The starting design was a nanobody against a cold-shock protein from an unclassified Candidatus Rokubacteria bacterium.

Target sequence: MDGQIKFYDESTAWGIILGDDGGLYVVRGTLRSGPPLQVGDRVVFEPRAAPGGPRAAGVQRVASAEVPPKTKE

Starting nanobody: EVQLVESGGGLVQAGGSLRLSCAASGFLSSNYFRTWYRQAPGKEREWVAAINSSGRTAYADSVKGRFTISRDNSKNTVYLQMNSLKPEDTAVYYCNVIQLFDSGETESYWGQGTQVTVSS

Structure prediction before any mutation:
């Protein structure tokens, strides 16, 4: 499933993804490589049920073509 | 362990305003998200707004600019100020908390919901 990071706290390594289905998913942990997750990042993940509510597993940042860096100006 | 009680719903004309409250009783951890959802008849529950323990906010696109989430930590209460209401905002509004403990475990609790009806 695709979604967007709405909250992410690096110090506790947890946050919230808004899925393209309109649901919120808890994300735990950091990416294996690359910069930390940031608010606004497009991600792909596997939705899973959990006692603390829906959770995002296997979170990976979608390539920058959908969220291009603003290097001009 | 945590109980959430919504209030402030009612009937309002389109273009009007309402303020919802969600009071929490019980222990809240230092790391949480307080969240509003809504569900209209025959539709899936949808996210509306959230505020985290540091005071950061986020909104669904459909309500951005019209709704404001805020909190009063002395009362363990979050608010949803709803302005410029439209008939499509008609729904039962639910509050939720997701909290993270030092153990790494999370817990989630829901309120009972409050009805908001926006007439044309």
């Amino acid at each position: 499933m695709d979604g967007q990071i709405k909250f992410y706290d690096e110090s506790t390594a947890w946050g919230i993804i808004l899925g393209d289905d309109g649901g919120l998913y808890v994300v735990r942990g950091t990416l294996r490589s690359g910069p930390p997750l940031q608010v606004g990042d497009r991600v792909v993940f596997e939705p899973r049920a959990a006692p603390g509510g829906p959770r995002a597993a296997g979170v990976q940042r979608v390539a920058s073509a959908e969220v291009p860096p603003k290097t001009k100006e | 362990e945590v109980q959430l009680v919504e209030s402030g719903g009612g009937l309002v004309q389109a273009g009007g305003s309402l303020r919802l409250s969600c009071a929490a009783s019980g222990f809240l951890s230092s790391n949480y998200f307080r969240t509003w959802y809504r569900q209209a008849p025959g539709k899936e529950r949808e996210w509306v707004a959230a505020i985290n323990s540091s005071g950061r906010t986020a909104y669904a696109d459909s309500v951005k600019g019209r709704f404001t989430i805020s909190r009063d930590n002395s009362k363990n209460t979050v608010y949803l100020q709803m302005n410029s209401l439209k008939p499509e905002d008609t729904a039962v509004y639910y509050c939720n908390v997701i909290q993270l403990f030092d153990s790494g475990e999370t817990e989630s609790y829901w309120g009972q919901g409050t009805q908001v009806t926006v007439s044309s």

None of these binders was made or assayed; all structures and binding effects were computed. Residues are numbered sequentially along each chain, without an antibody numbering scheme.

The nanobody lay across a largely hydrophobic face of the target's strands. Phe33 in CDR1 sat against target Phe7, Trp14, Gly15 and Ile16, while CDR2 gathered around Phe7. CDR3 covered target Trp14, Val26 and Arg28, and framework residues Tyr37 and Trp47 met target Leu24.

## Variant 1: F33W

This mutation enlarged the ring of binder Phe33, which touched target Phe7, Trp14, Gly15 and Ile16. Computed binding went down. The variant had no reliable pose, suggesting that the bulkier indole fitted poorly among those residues.

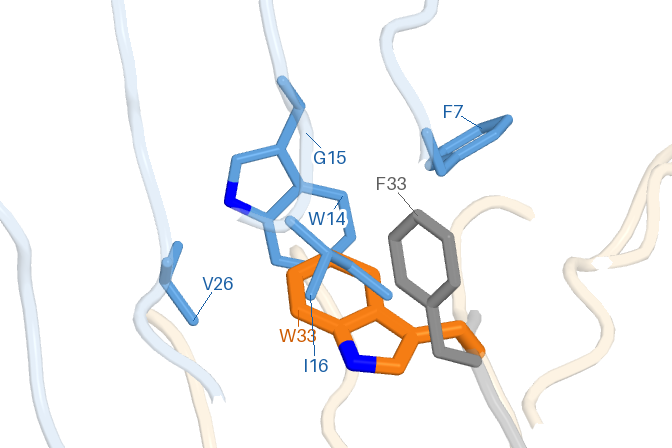
F33W near target Phe7, Trp14 and Ile16, with the old side chain gray, the new one orange and target residues blue. These views use one predicted model apiece and draw its polar contacts as dashes; some don't hold up in repeat predictions, and the text doesn't count them.

## Variant 2: D102R

The charge was reversed at CDR3 residue Asp102, which had no consistent target contact. The variant came out behind the starting design in the prediction. It could not be placed with confidence, and the contacts did not explain why.

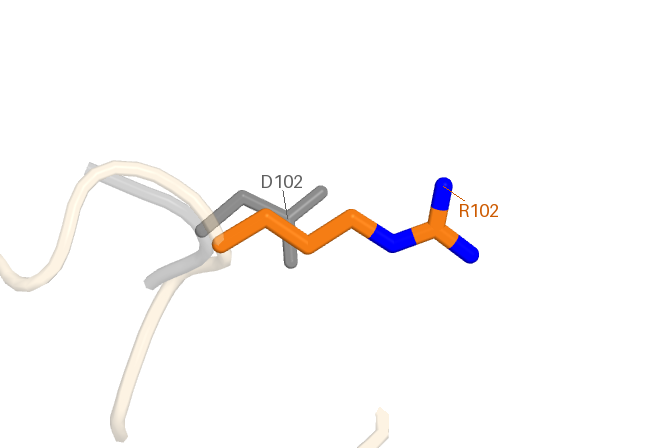
D102R laid onto the earlier pose, with no target residue close enough to draw.

## Variant 3: A58T

Ala58 in CDR2, resting against target Phe7, became the larger, polar threonine. The mutation was computed to be favorable, and this variant became the working design.

Thr58 touched target Lys6 instead. Binder Phe33 exchanged target Trp14 and Gly15 for Lys6 and Leu24, binder Thr35 also reached Leu24, and binder Arg56 left Phe7. The benefit may have come from this broader resettling of the interface.

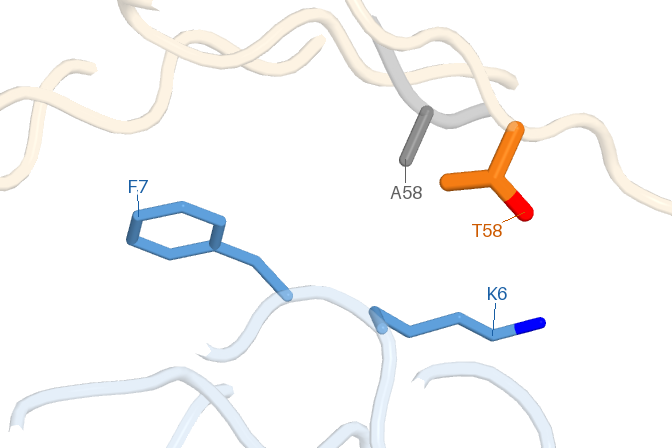
A58T beside target Lys6 and Phe7.

## Variant 4: N52Y, I98E, L100W

In the working design, binder Asn52 touched target Phe7, binder Ile98 lay on target Ile16 and Leu24, and binder Leu100 met target Trp14 and Arg28. Mutating all three was expected to reduce affinity greatly. No dependable pose emerged. A carboxylate on a hydrophobic patch or crowding by two new rings could have been responsible.

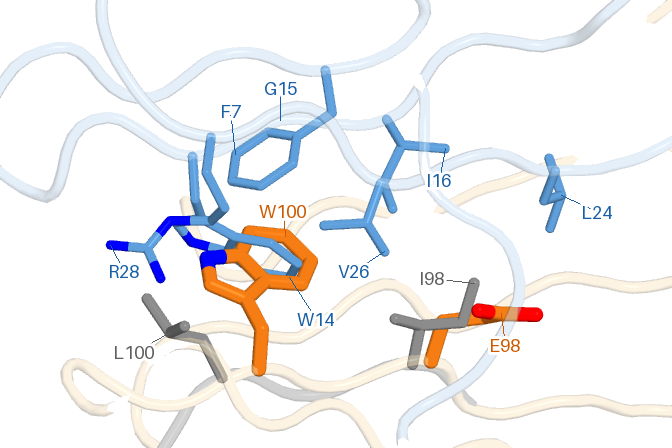
I98E and L100W laid onto the earlier pose, near target Trp14, Ile16, Leu24 and Arg28.

## Variant 5: N31T

Threonine replaced Asn31, a CDR1 residue lying against target Trp14. Computed binding fell sharply. Thr31 still touched Trp14, but binder Phe33 lost target Lys6 and Leu24, and binder Tyr37 lost a hydrogen bond to the backbone of target Gly22. The branched side chain may have altered how CDR1 seated the nanobody.

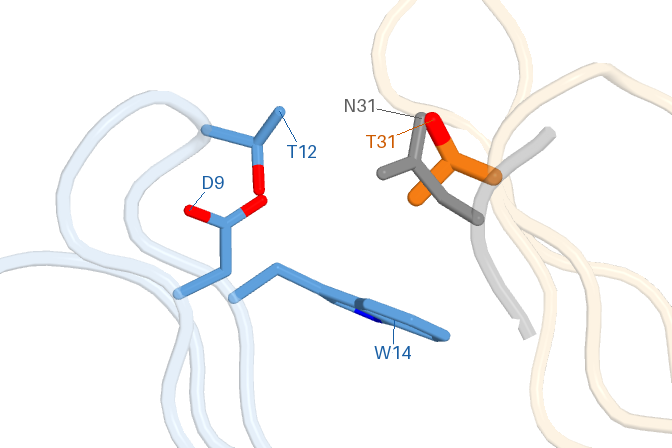
N31T beside target Asp9, Thr12 and Trp14.

## Variant 6: T35K, L100I, S108T

These mutations changed binder Thr35, on target Leu24; binder Leu100, on target Trp14 and Arg28; and binder Ser108, which grazed target Gly52. The combination came out far behind in the prediction, without a convincing pose. A lysine charge beside hydrophobic Leu24 was one plausible cause, though the three effects could not be separated.

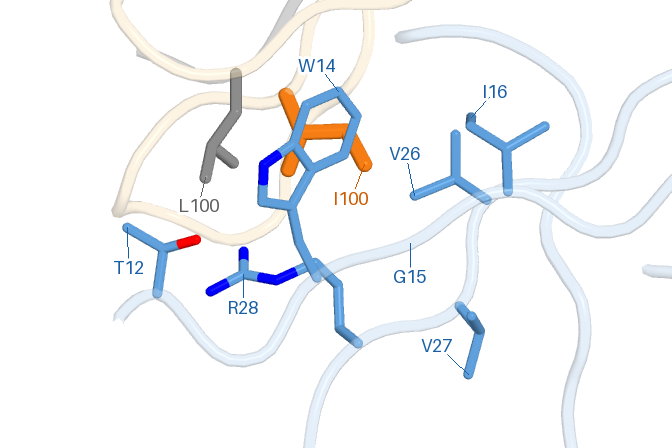
L100I laid onto the earlier pose, near target Thr12, Trp14, Val26 and Arg28.

## Variant 7: I98K

Binder Ile98, in contact with target Ile16 and Leu24, was changed to lysine. This was computed to be unfavorable. Lys98 kept both contacts, and binder Leu100 gained one with target Thr12. Lysine's methylene chain can stand in for some hydrophobic packing, but its charge probably suited this nonpolar patch poorly.

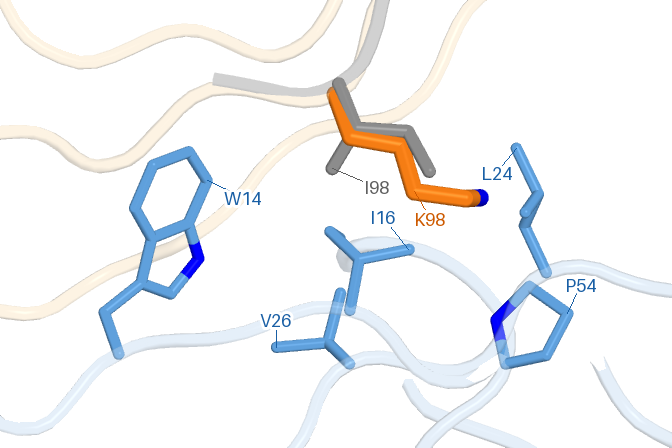
I98K among target Trp14, Ile16, Leu24 and Val26.

## Variant 8: N31F, T35L

Two polar CDR1 residues became hydrophobic: Asn31, against target Trp14, and Thr35, against target Leu24. Computed binding went down steeply, and no reliable placement was found. The larger side chains may have lacked room despite their nonpolar neighbors, or losing Asn31 may again have unsettled the loop.

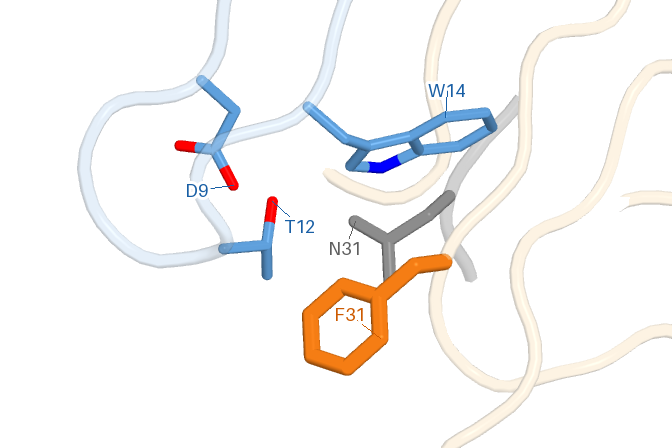
N31F beside target Asp9, Thr12 and Trp14.

## Variant 9: F33L

Leucine replaced binder Phe33, which touched target Lys6, Phe7, Ile16 and Leu24. The mutation was expected to reduce affinity substantially, and it left the pose uncertain. With tryptophan also unfavorable, hydrophobicity alone seemed insufficient here: the site probably needed the size and flat shape of a phenyl ring.

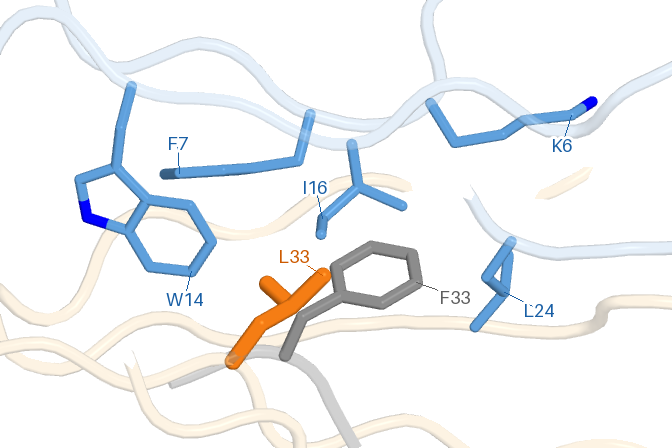
F33L among target Lys6, Phe7, Ile16 and Leu24.

## Variant 10: F101L, S108N

Both mutations lay in CDR3, where Phe101 had no lasting target contact and Ser108 only brushed target Gly52. The pair came out ahead in the prediction and joined A58T in the working design.

Leu101 still made no consistent contact, while Asn108 lightly touched target Gly52, Gly53 and Pro54. Its longer amide may have suited that loop, although an indirect effect of Leu101 was also possible.

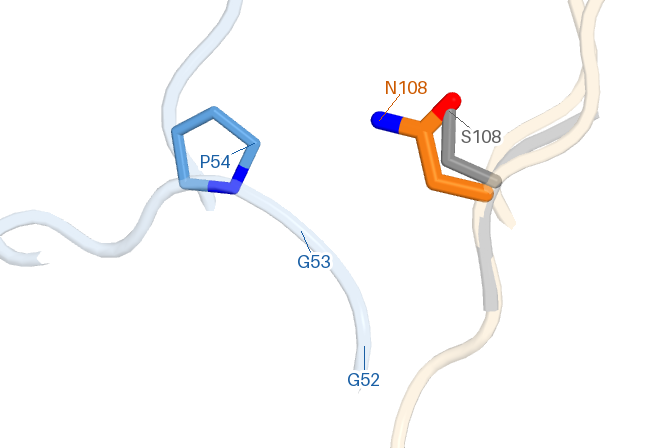
S108N beside target Gly52, Gly53 and Pro54.

## Variant 11: F33E, Q99N, L100D

Acidic residues replaced binder Phe33, on target Lys6, Phe7, Ile16 and Leu24, and binder Leu100, on target Thr12, Trp14 and Arg28. Binder Gln99, which skimmed Trp14, was shortened. The set was computed to be strongly unfavorable and gave no trustworthy pose. Any attraction to target Lys6 or Arg28 apparently failed to repay the lost hydrophobic packing.

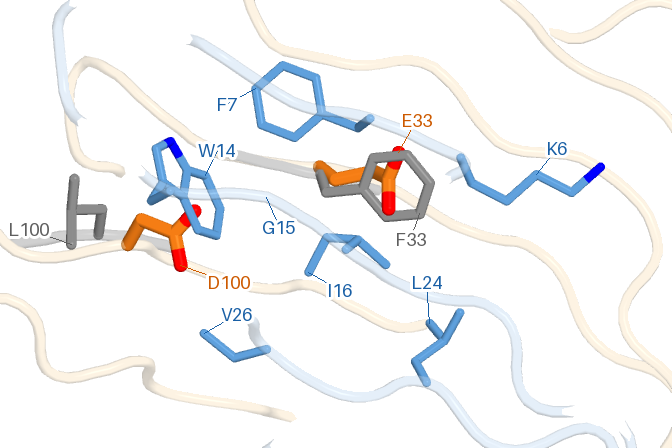
F33E and L100D laid onto the earlier pose, near target Lys6, Phe7, Trp14 and Ile16.

## Variant 12: N31D, F33Q, N52Q

This variant altered binder Asn31 at target Trp14, binder Asn52 at target Phe7, and binder Phe33 in its site between target Phe7, Ile16 and their neighbors. In the prediction it fell far behind, with no settled pose. Losing the phenyl ring was a likely contributor, though the new charge at 31 and longer amide at 52 could also have mattered.

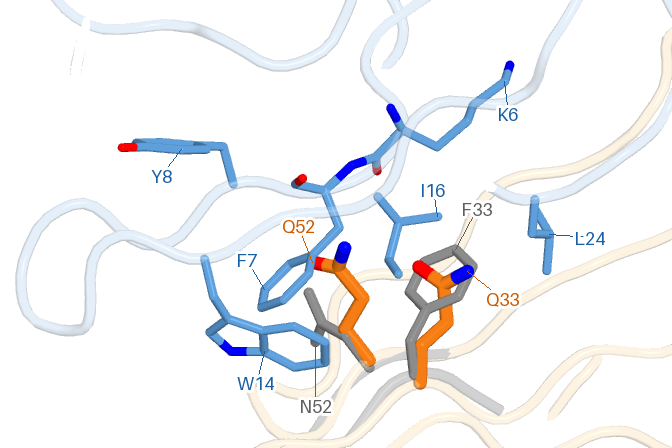
F33Q and N52Q laid onto the earlier pose, near target Lys6, Phe7, Trp14 and Ile16.

## Variant 13: T106G

Glycine removed the side chain of CDR3 residue Thr106, which by then rested on target Val26. A large drop in computed binding followed, and the nanobody could not be positioned reliably. The mutation probably both sacrificed that packing and made the loop more flexible.

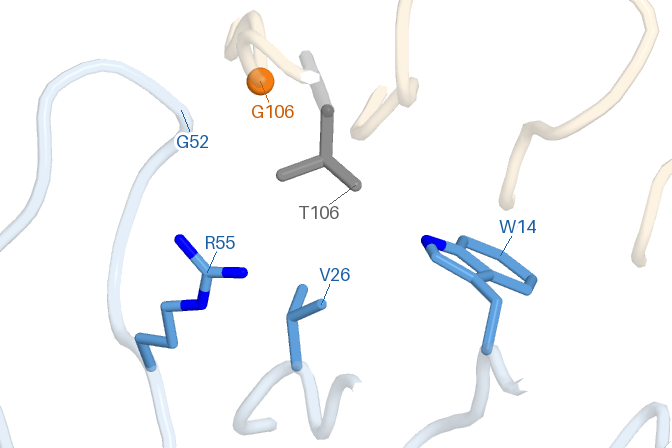
T106G near target Trp14, Val26, Gly52 and Arg55.

## Variant 14: F33K, Q99F, N108T

Lysine took the place of binder Phe33 against target Lys6, Phe7, Ile16 and Leu24. Two lightly engaged binder residues also changed: Gln99 near target Trp14, and Asn108 near target Gly52 to Pro54. Together the mutations were expected to reduce affinity severely. No clear pose remained, plausibly because a positive charge had replaced the central ring, close to the target's own lysine.

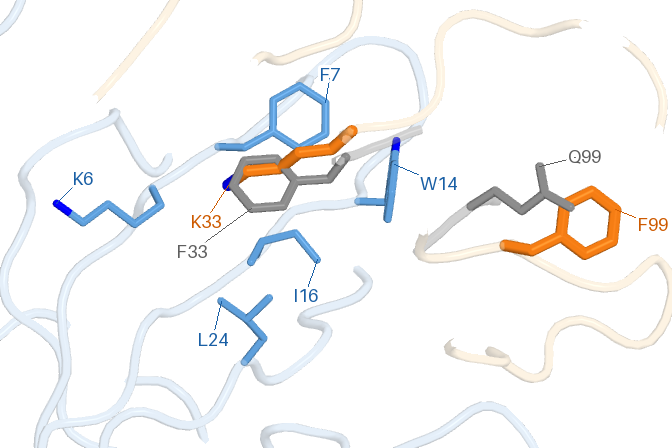
F33K and Q99F laid onto the earlier pose, near target Lys6, Phe7, Trp14 and Leu24.

## Variant 15: I98E, G104K

Binder Ile98 lay against target Trp14, Ile16 and Leu24, and the backbone of binder Gly104 formed a hydrogen bond with target Arg28. Placing charges at both positions was computed to be highly unfavorable. The pose was unresolved. Glutamate probably mismatched the nonpolar patch, while lysine may have repelled Arg28 or strained the loop.

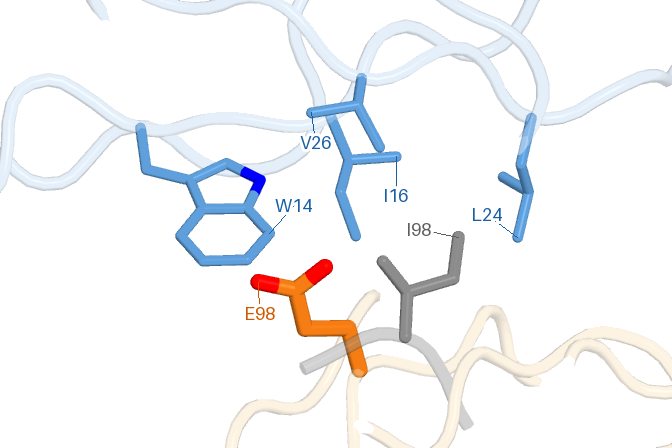
I98E among target Trp14, Ile16, Leu24 and Val26.

## Variant 16: Y32W, N52S, S54N

Before these mutations, binder Tyr32 grazed target Trp14, binder Asn52 rested on target Phe7, and binder Ser54 had no regular contact. Computed binding went up, and all three were carried forward.

Trp32 still only grazed Trp14, Ser52 stayed against Phe7, and Asn54 now brushed the same ring. Binder Arg56 also gained a contact with target Val39. The smaller serine may have let CDR2 settle closer, but no mutation was examined alone.

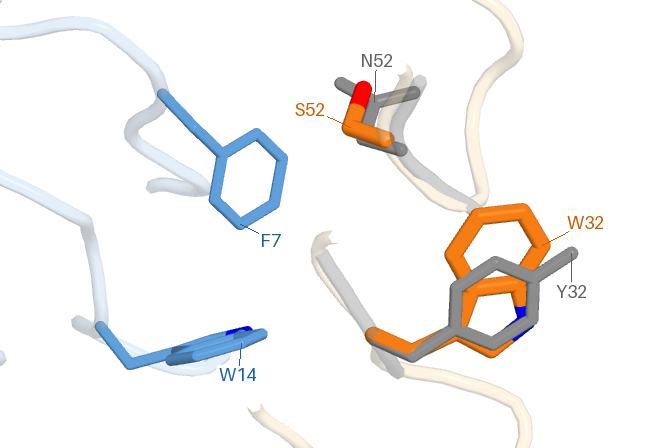
N52S and Y32W beside target Phe7 and Trp14.

## The resulting design

The best design overall combined Y32W, N52S, S54N, A58T, F101L and S108N. It came out far ahead of the starting nanobody in the prediction, with a confidently modelled interface.

Final sequence: EVQLVESGGGLVQAGGSLRLSCAASGFLSSNWFRTWYRQAPGKEREWVAAISSNGRTTYADSVKGRFTISRDNSKNTVYLQMNSLKPEDTAVYYCNVIQLLDSGETENYWGQGTQVTVSS

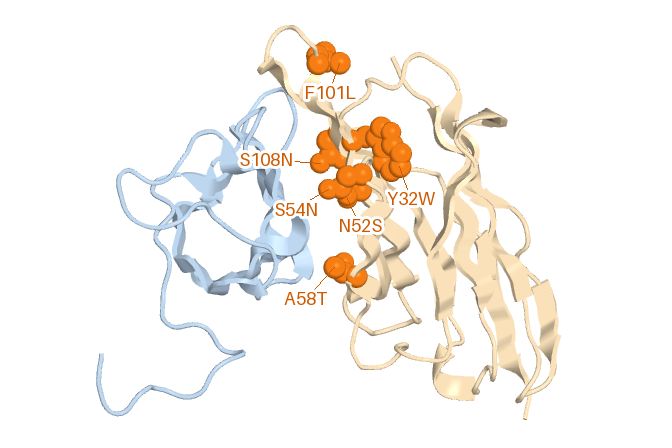
The whole final complex, with the target pale blue, the binder pale orange and side chains that differ from the start as orange spheres.

## What the predictions favored

The predictions favored preserving the binder's hydrophobic center: phenylalanine at 33 against target Lys6, Phe7, Ile16 and Leu24, and a nonpolar residue such as isoleucine at 98 against Ile16 and Leu24. They also favored keeping binder Asn31 at target Trp14 and binder Thr106 at target Val26.

The binder's Thr35, Tyr37 and Trp47 covered the area around target Leu18 and Leu24, its Leu100 lay on target Thr12 and Trp14, and its Gly104 backbone bonded to target Arg28. None of these five was mutated alone, so their requirements remained less certain.

Predicted gains came from uncharged substitutions around this center: threonine at 58 and, within combinations, a small serine at 52 and asparagine at 108. The changes to avoid were resizing the ring at 33, putting charge on the hydrophobic face, replacing Asn31, stripping the side chain from 106 and reversing the charge at 102.